The starting design is a 93-residue helical minibinder that rests its second and third helices against Protein HRI1 from Orbiliaceae.

Target sequence: MSISLRLGIAWAPDFNTSEPTDTLVLTGKTYFVDQRLFPQPTSSQSSVSWAFAGTRSSQPVPDKPGYSKCSWTHLVSSVPFSKDDEKPRDEGVLGPHPTWPDNPVFALETGCMVNPDTGVMTDYKEYWQDNDAKEGDEVVFWEYGNDETGPENRGFVGIVGEYALGVGRVDGIFWTWRAKKDQDGDWKLERSVLERDGRRRGWGLLSRAFDTVVLGTTEIDDEVVSGRGFNEEQPETKHIWIPKEAWKVPQE

Starting design: SEAERRARRYVELLEEALALVRRYGSSKRAKWMASMIEVIIERYRNGEDPEEIVDELADLLDEAAAKVRRLARRSGDGINDPAVKRFFRRYRQ

Backbone model:
Amino acid sequence: MSISLRLGIAWAPDFNTSEPTDTLVLTGKTYFVDQRLFPQPTSSQSSVSWAFAGTRSSQPVPDKPGYSKCSWTHLVSSVPFSKDDEKPRDEGVLGPHPTWPDNPVFALETGCMVNPDTGVMTDYKEYWQDNDAKEGDEVVFWEYGNDETGPENRGFVGIVGEYALGVGRVDGIFWTWRAKKDQDGDWKLERSVLERDGRRRGWGLLSRAFDTVVLGTTEIDDEVVSGRGFNEEQPETKHIWIPKEAWKVPQE
Amino acid sequence: SEAERRARRYVELLEEALALVRRYGSSKRAKWMASMIEVIIERYRNGEDPEEIVDELADLLDEAAAKVRRLARRSGDGINDPAVKRFFRRYRQ
């Protein structure tokens, strides 16, 4: 269970390493949320390079100590899925980082995927800093929607330690946000993006997703007065969001 | 432009709502609302296109106004605060 930062990406044939994004990935036992933002966007439409969420599996590579074959199944993405594949899957091999091969915090991922700049299947190397979740860290993942509602009505919120990410779509409208705990333990929103829809005024999804996930795992807030905290006025929000992971590292 | 005028007005109202949320709110949810207001105002001030942000500003303003109303009622004397009364008079416009 980890908080991962991408240090760089390099595409064939030159494999010149660059990092055009501020990339944060939160990974639980089963679920992940991956958010890749441009650090200084010129417009809201161009602020997200790629954000997606779903499930992850990992298996040791036989006869190659320190190597793992990983598979990521995408359940929602800022990049629309094709009609023929509503659960795209990426695969990659993670192994030692060439600069710091003895430090397990650093990893090299290799694989082949569509280069978003060219649209062509291309070999890549991704360089990661994979910070393990610390003792006492919360690992929380919630899902909106399911396989039946599909990728146009699905979302995930992940919390690992002091970091939180949300990624999703409602009626096809994409949204994503990032938050971090401050020194006082209060969650602060750092970035939010809501895809523009001329027929739909903005959506309180950021607030509702946060209320459902964080308040469902934290203290009662100032809106609970004389039984108001148990008011069923928000049953639809709770019916939509389902807890998938909720535990502490190491679990007592 | 029309979007620029609307966006500027929504930001002014959101600044008023932020002050009131900070004055009357101390909960995690109140602090989260304040954080959302701060982020969207910063996006506007950093030059995000008014045509692209105006509807998002309007939606957050509606959420913020609802929060201010609840906080002021809970405080007892908050419903009589001239700043609260002025905010809602202008918000309804």

All structures and outcomes here are computed predictions rather than measurements, so real binding may differ.

On binder helix 2, Trp32 lies against target Ala179, Trp187, Lys188, Leu189 and Phe210, while binder Ser35, Met36 and Val39 gather around target Leu189. Binder Arg29 forms salt bridges with target Asp211 and Glu223, and binder Lys31 with target Asp186. On binder helix 3, Asp59 hydrogen-bonds to the backbone of target Gly202 and Trp203, and binder Lys67 and Arg70 pair with target Glu223. Each round edits the binder and is compared with the baseline, the best design so far.

Round 1 changes Trp32 to Phe and Met33 to Arg, and the pair is predicted to improve binding. Phe32 keeps most of the tryptophan's partners, exchanging target Ala179 for Leu206. Where methionine has no stable contact, Arg33 meets target Ser207 and forms a salt bridge with target Asp211. Binder Asp55 also gains a bridge to target Arg196. This round cannot apportion the credit, and both edits enter the baseline.

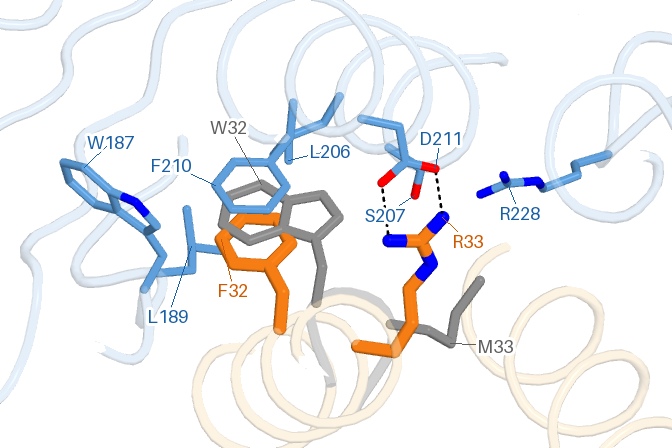
Trp32 to Phe and Met33 to Arg, with old side chains in gray, new ones in orange, and target residues including Leu189, Phe210 and Asp211 in blue. Here and below, any dashes link polar atoms that lie close in one sampled model; only those that persist from model to model count as bonds in the text.

In round 2, Ile40 to Tyr is predicted to bind far worse and is discarded. This helix 2 position still touches target Trp203 and adds a hydrogen bond to target Ser192, but binder Phe32 loses target Leu206, and binder Glu56 stops packing against target Trp203. The larger ring may unsettle the surrounding fit.

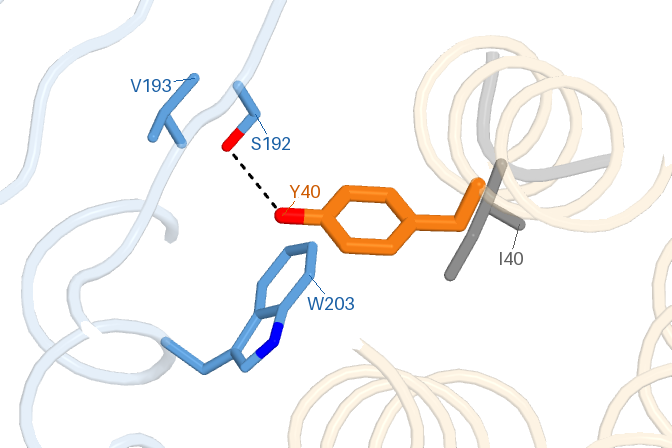
Ile40 to Tyr beside target Ser192, Val193 and Trp203.

Ala7 to Ser, in round 3, comes out ahead in the prediction and is carried forward. The position lies on helix 1, where neither side chain makes lasting contact with the target, so the contacts do not explain the gain.

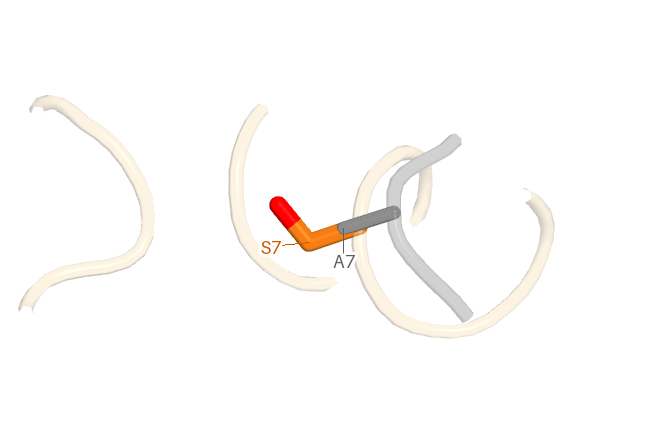
Ala7 to Ser, with no target residue near enough to be drawn.

Round 4 combines Arg33 to Leu with Glu52 to Asp and is strongly disfavored by the calculation. Arg33 only grazes target Ser207 in this baseline, and leucine finds no regular partner. On helix 3, Asp52 settles against target Gln45, whereas glutamate brushes target Gln45 and Arg196. Binder Glu56 and Asp59 lose packing with target Trp203 and Arg200, respectively. The effects of the two edits cannot be separated here, and neither is kept.

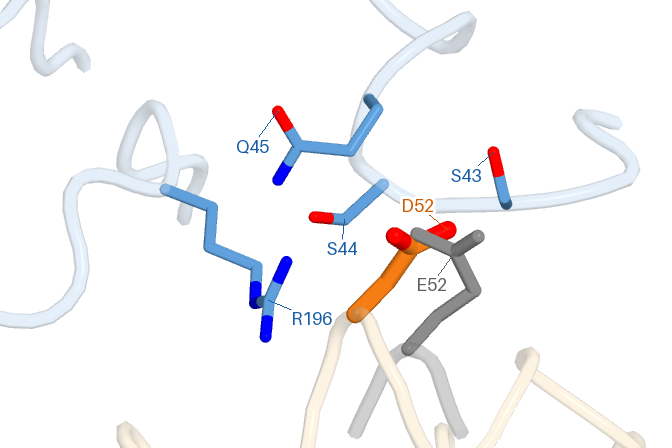
Glu52 to Asp near target Ser43, Ser44, Gln45 and Arg196.

Round 5, Arg43 to Lys together with Glu56 to Lys, is predicted to impair binding severely. In the baseline, Arg43 on helix 2 skims target Ser44, Ser192 and Trp203, while Glu56 on helix 3 holds target Trp203 through packing and a backbone hydrogen bond. The variant cannot be placed reliably on the target, leaving no new contacts to interpret. Both edits are dropped.

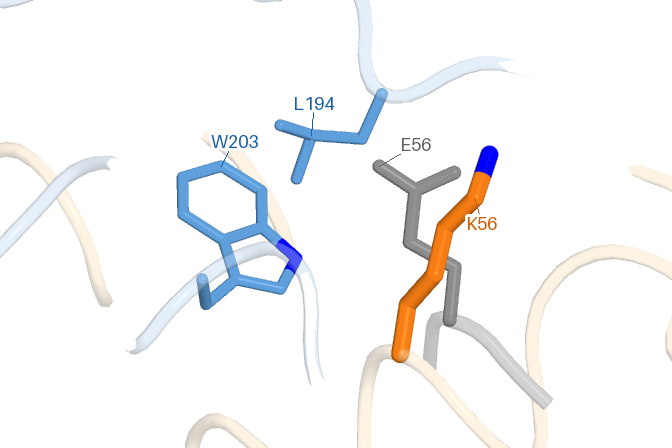
Glu56 to Lys with target Leu194 and Trp203.

With Lys67 to Phe, round 6 is predicted to bind better and becomes the baseline. By this stage the helix 3 lysine only brushes target Asp221, and phenylalanine has no persistent partner. The gains appear on helix 2: binder Lys28 hydrogen-bonds to the backbone of target Gly185 and pairs with target Asp186, and binder Arg33 sits against target Ser207 again. The benefit therefore seems indirect.

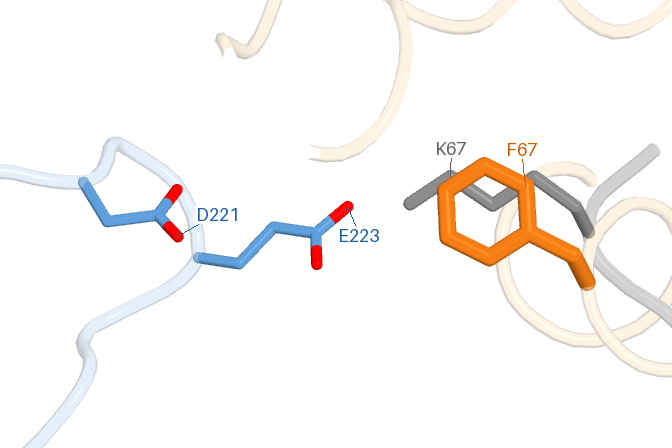
Lys67 to Phe near target Asp221 and Glu223.

Round 7 changes Asp55 to Glu, which is predicted to be roughly neutral. The longer helix 3 side chain still touches target Arg196 but moves its salt bridge from there to target Arg200. One ion pair apparently substitutes for the other, and the baseline keeps Asp55.

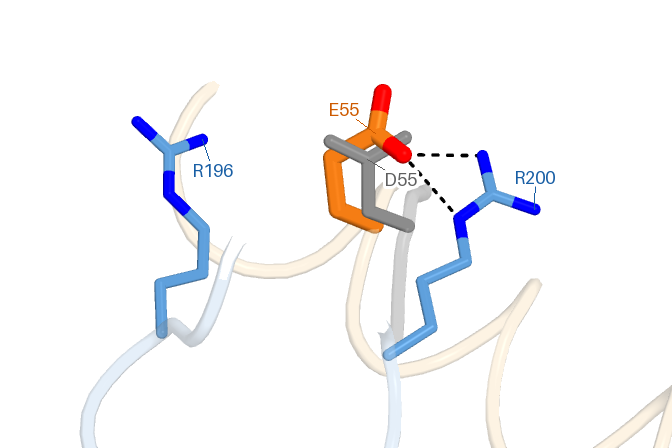
Asp55 to Glu with target Arg196 and Arg200.

Arg43 to Asp comes out far behind in the prediction for round 8 and is set aside. The arginine's light contacts with target Ser44, Ser192 and Trp203 disappear. Although some packing is gained elsewhere, binder Asp62 loses its salt bridge to target Arg200, and binder Glu63 leaves target Trp203. Arg43 may help seat the binder more than its modest contacts suggest.

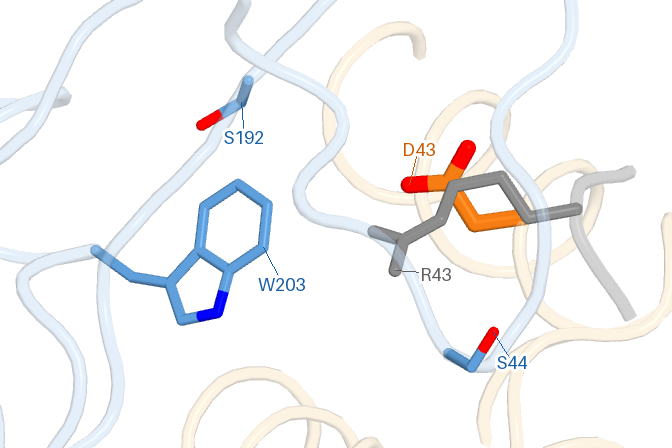
Arg43 to Asp beside target Ser44, Ser192 and Trp203.

In round 9, Ser27 to Glu comes out about level in the prediction, and the baseline stands. This loop serine grazes target Asp222, while glutamate holds no contact. Target Arg200 switches its salt bridge from binder Asp62 to binder Asp55, plausibly an even trade.

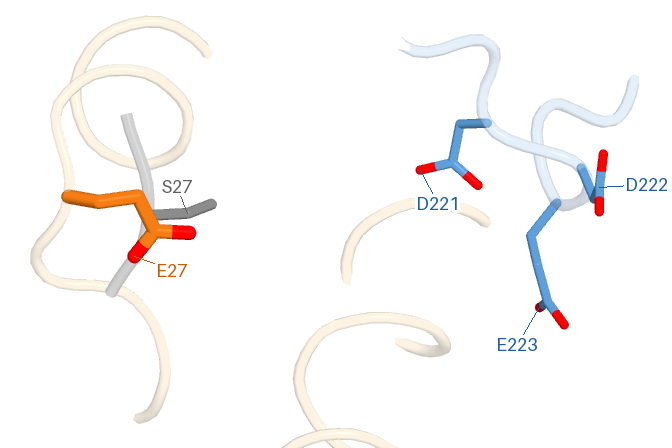
Ser27 to Glu near target Asp221, Asp222 and Glu223.

Round 10 returns Phe32 to Trp and is predicted to be strongly deleterious. Tryptophan reaches target Trp177 and Ala179 but gives up target Leu206. Binder Lys28 and Glu56 also lose their hydrogen bonds to target Gly185 and Trp203, respectively. The bulkier ring appears to fill its site at the expense of the wider interface. Phe32 stays, and this isolated reversal supports its share in the round 1 gain.

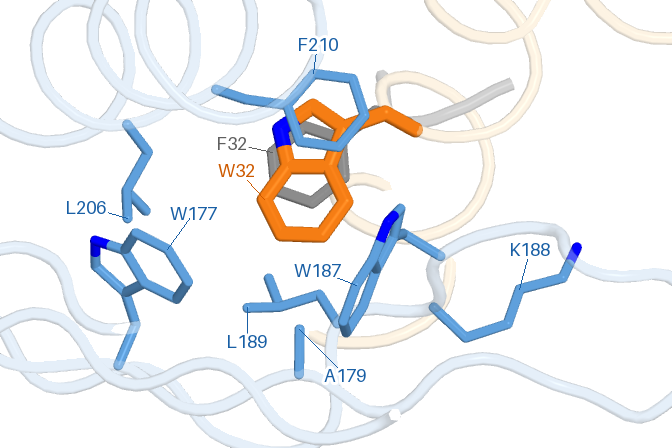
Phe32 to Trp among target Trp177, Ala179, Trp187, Leu189, Leu206 and Phe210.

The calculation strongly disfavors Arg43 to Phe in round 11, so arginine is retained. Phenylalanine keeps none of its glancing contacts, and binder Asp62 again loses target Arg200. Since acidic and aromatic replacements both fare poorly, as does the double edit containing lysine, arginine's reach or guanidinium group may be what matters.

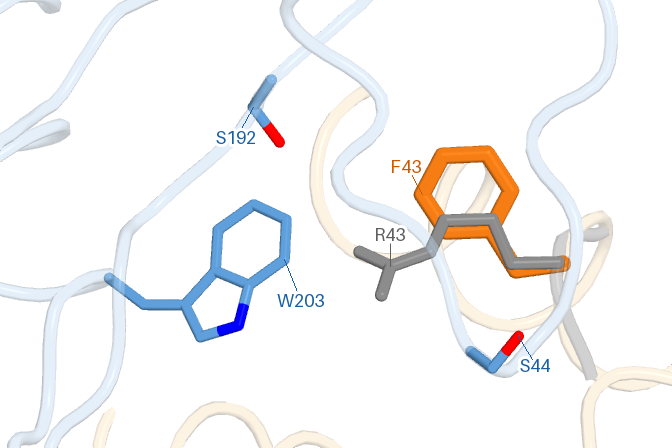
Arg43 to Phe with target Ser44, Ser192 and Trp203.

Round 12, Ser35 to Glu on helix 2, is predicted to bind much worse and is not adopted. Glutamate preserves serine's packing against target Lys188 and hydrogen bond to the backbone of target Leu189, and adds a salt bridge to that lysine. However, the binder shifts, and its Lys28 and Lys31 lose contacts with target Asp186. A small side chain probably lets the helix lie better against this target strand.

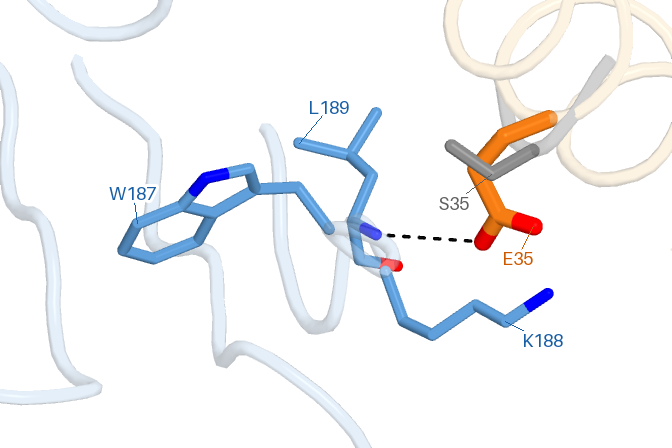
Ser35 to Glu beside target Trp187, Lys188 and Leu189.

Lys28 to Leu, in round 13, is predicted to impair binding greatly and is rejected. Leucine's side chain can supply neither the hydrogen bond to target Gly185 nor the salt bridge to target Asp186. Losing this polar anchor on helix 2 is a likely cause, though the variant has no dependable placement to confirm it.

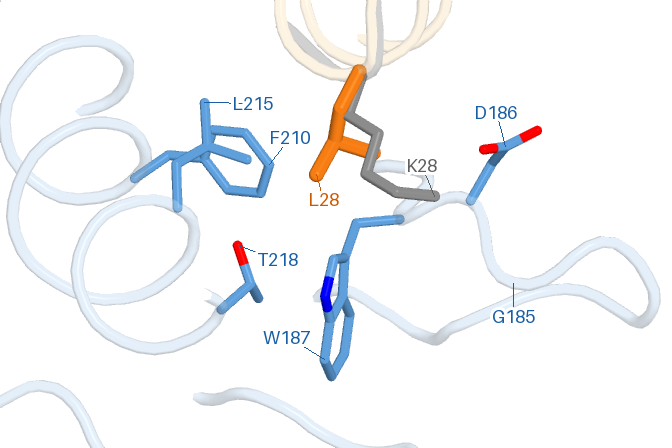
Lys28 to Leu, overlaid on the baseline pose, near target Gly185, Asp186, Trp187 and Leu215.

Round 14 returns Arg33 to Met and comes out far behind in the prediction. Methionine forfeits both the packing against target Ser207 and the salt bridge to target Asp211, and binder Lys28, Met36 and Glu56 lose contacts too. Arg33 remains, and this reversal indicates that it also contributes to the round 1 gain.

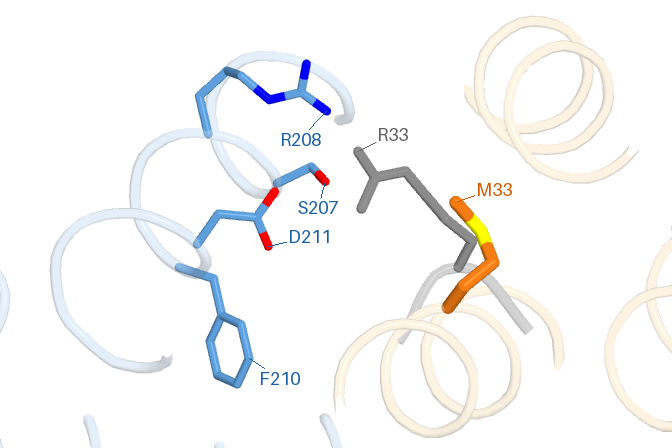
Arg33 to Met with target Ser207, Arg208, Phe210 and Asp211.

In round 15, Glu56 to Leu is predicted to be highly deleterious, leaving the baseline unchanged. The backbone hydrogen bond to target Trp203 survives, but the side chain now rests against target Leu194 instead of that tryptophan, and the binder moves. A hydrophobic side chain here may draw helix 3 into a less favorable position.

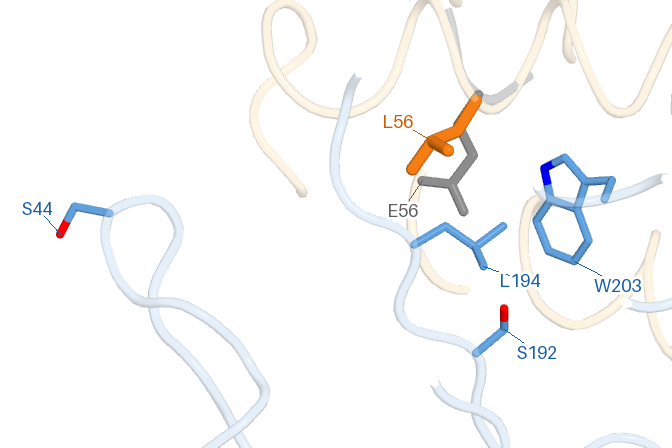
Glu56 to Leu near target Ser44, Ser192, Leu194 and Trp203.

Round 16 changes Phe32 to Glu, which is predicted to bind far worse and is discarded. No trustworthy bound arrangement emerges. Phenylalanine sits among target Trp187, Leu189, Leu206 and Phe210, where a carboxylate would presumably lose hydrophobic packing and pay heavily for shedding water.

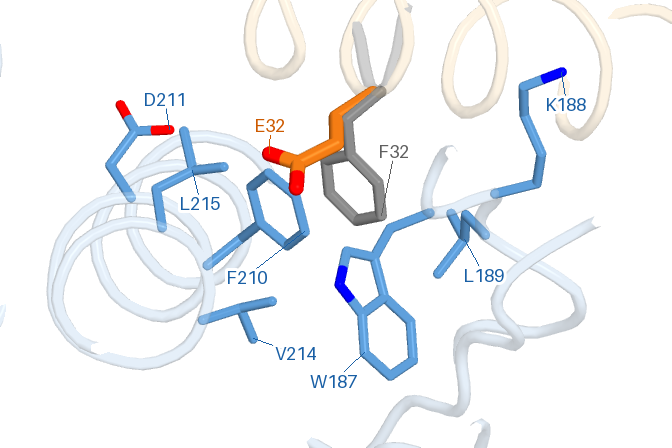
Phe32 to Glu, overlaid on the baseline pose, with target Trp187, Leu189, Phe210 and Asp211.

Arg33 to Leu alone, in round 17, is strongly disfavored by the calculation and is not kept. Leucine engages neither target Ser207 nor Asp211, and binder Lys28 loses its hold on target Gly185 and Asp186. This edit could by itself account for round 4. Together with methionine, it suggests that the position needs a long, positively charged side chain.

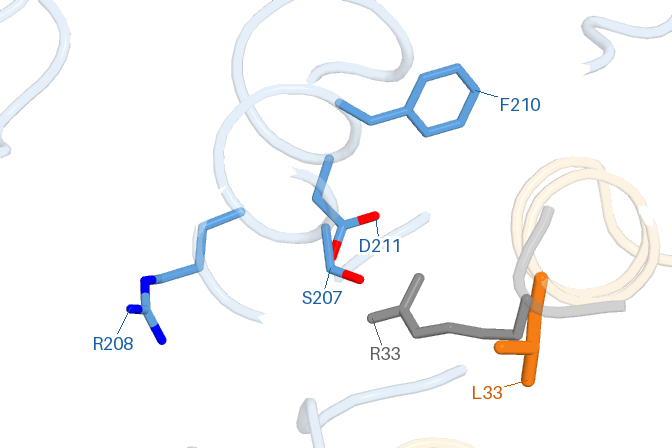
Arg33 to Leu beside target Ser207, Arg208, Phe210 and Asp211.

The best design overall is the round 6 baseline, carrying Ala7 to Ser, Trp32 to Phe, Met33 to Arg and Lys67 to Phe. It is predicted to bind far better than the start, and its interface is modelled with confidence.

Final design: SEAERRSRRYVELLEEALALVRRYGSSKRAKFRASMIEVIIERYRNGEDPEEIVDELADLLDEAAAFVRRLARRSGDGINDPAVKRFFRRYRQ

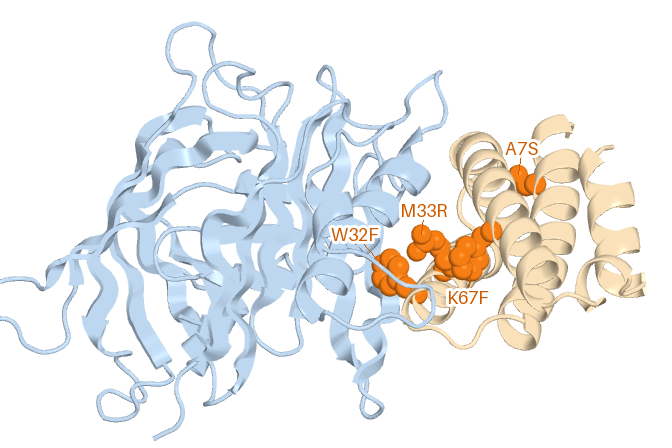
The final complex, with the target in pale blue, the binder in pale orange, and side chains that differ from the start as orange spheres.

Against this target, the predictions favor a hydrophobic center on binder helix 2, flanked by positive charges. Binder position 32 suits phenylalanine, rather than a larger ring or an acid, against target Trp187, Leu189, Leu206 and Phe210. Binder Lys28 and Arg33 pair with target Asp186 and Asp211, and the hydrophobic replacements tried at either are strongly disfavored. Serine is preferred over glutamate at binder position 35, isoleucine over tyrosine at 40, and arginine over aspartate or phenylalanine at 43. Binder Arg29, Lys31, Met36 and Val39 also line the interface but are untested.

On binder helix 3, the favored design presents an acidic face to target Arg196, Arg200 and Trp203. Binder position 55 accepts either acid, and position 56 prefers glutamate to leucine. Binder Ser7 and Phe67 are favored despite lacking stable target contacts. Above all, the predictions argue against charging the hydrophobic center, removing its flanking salt bridges, or adding bulk that wins a local contact while disturbing the fit of the two helices.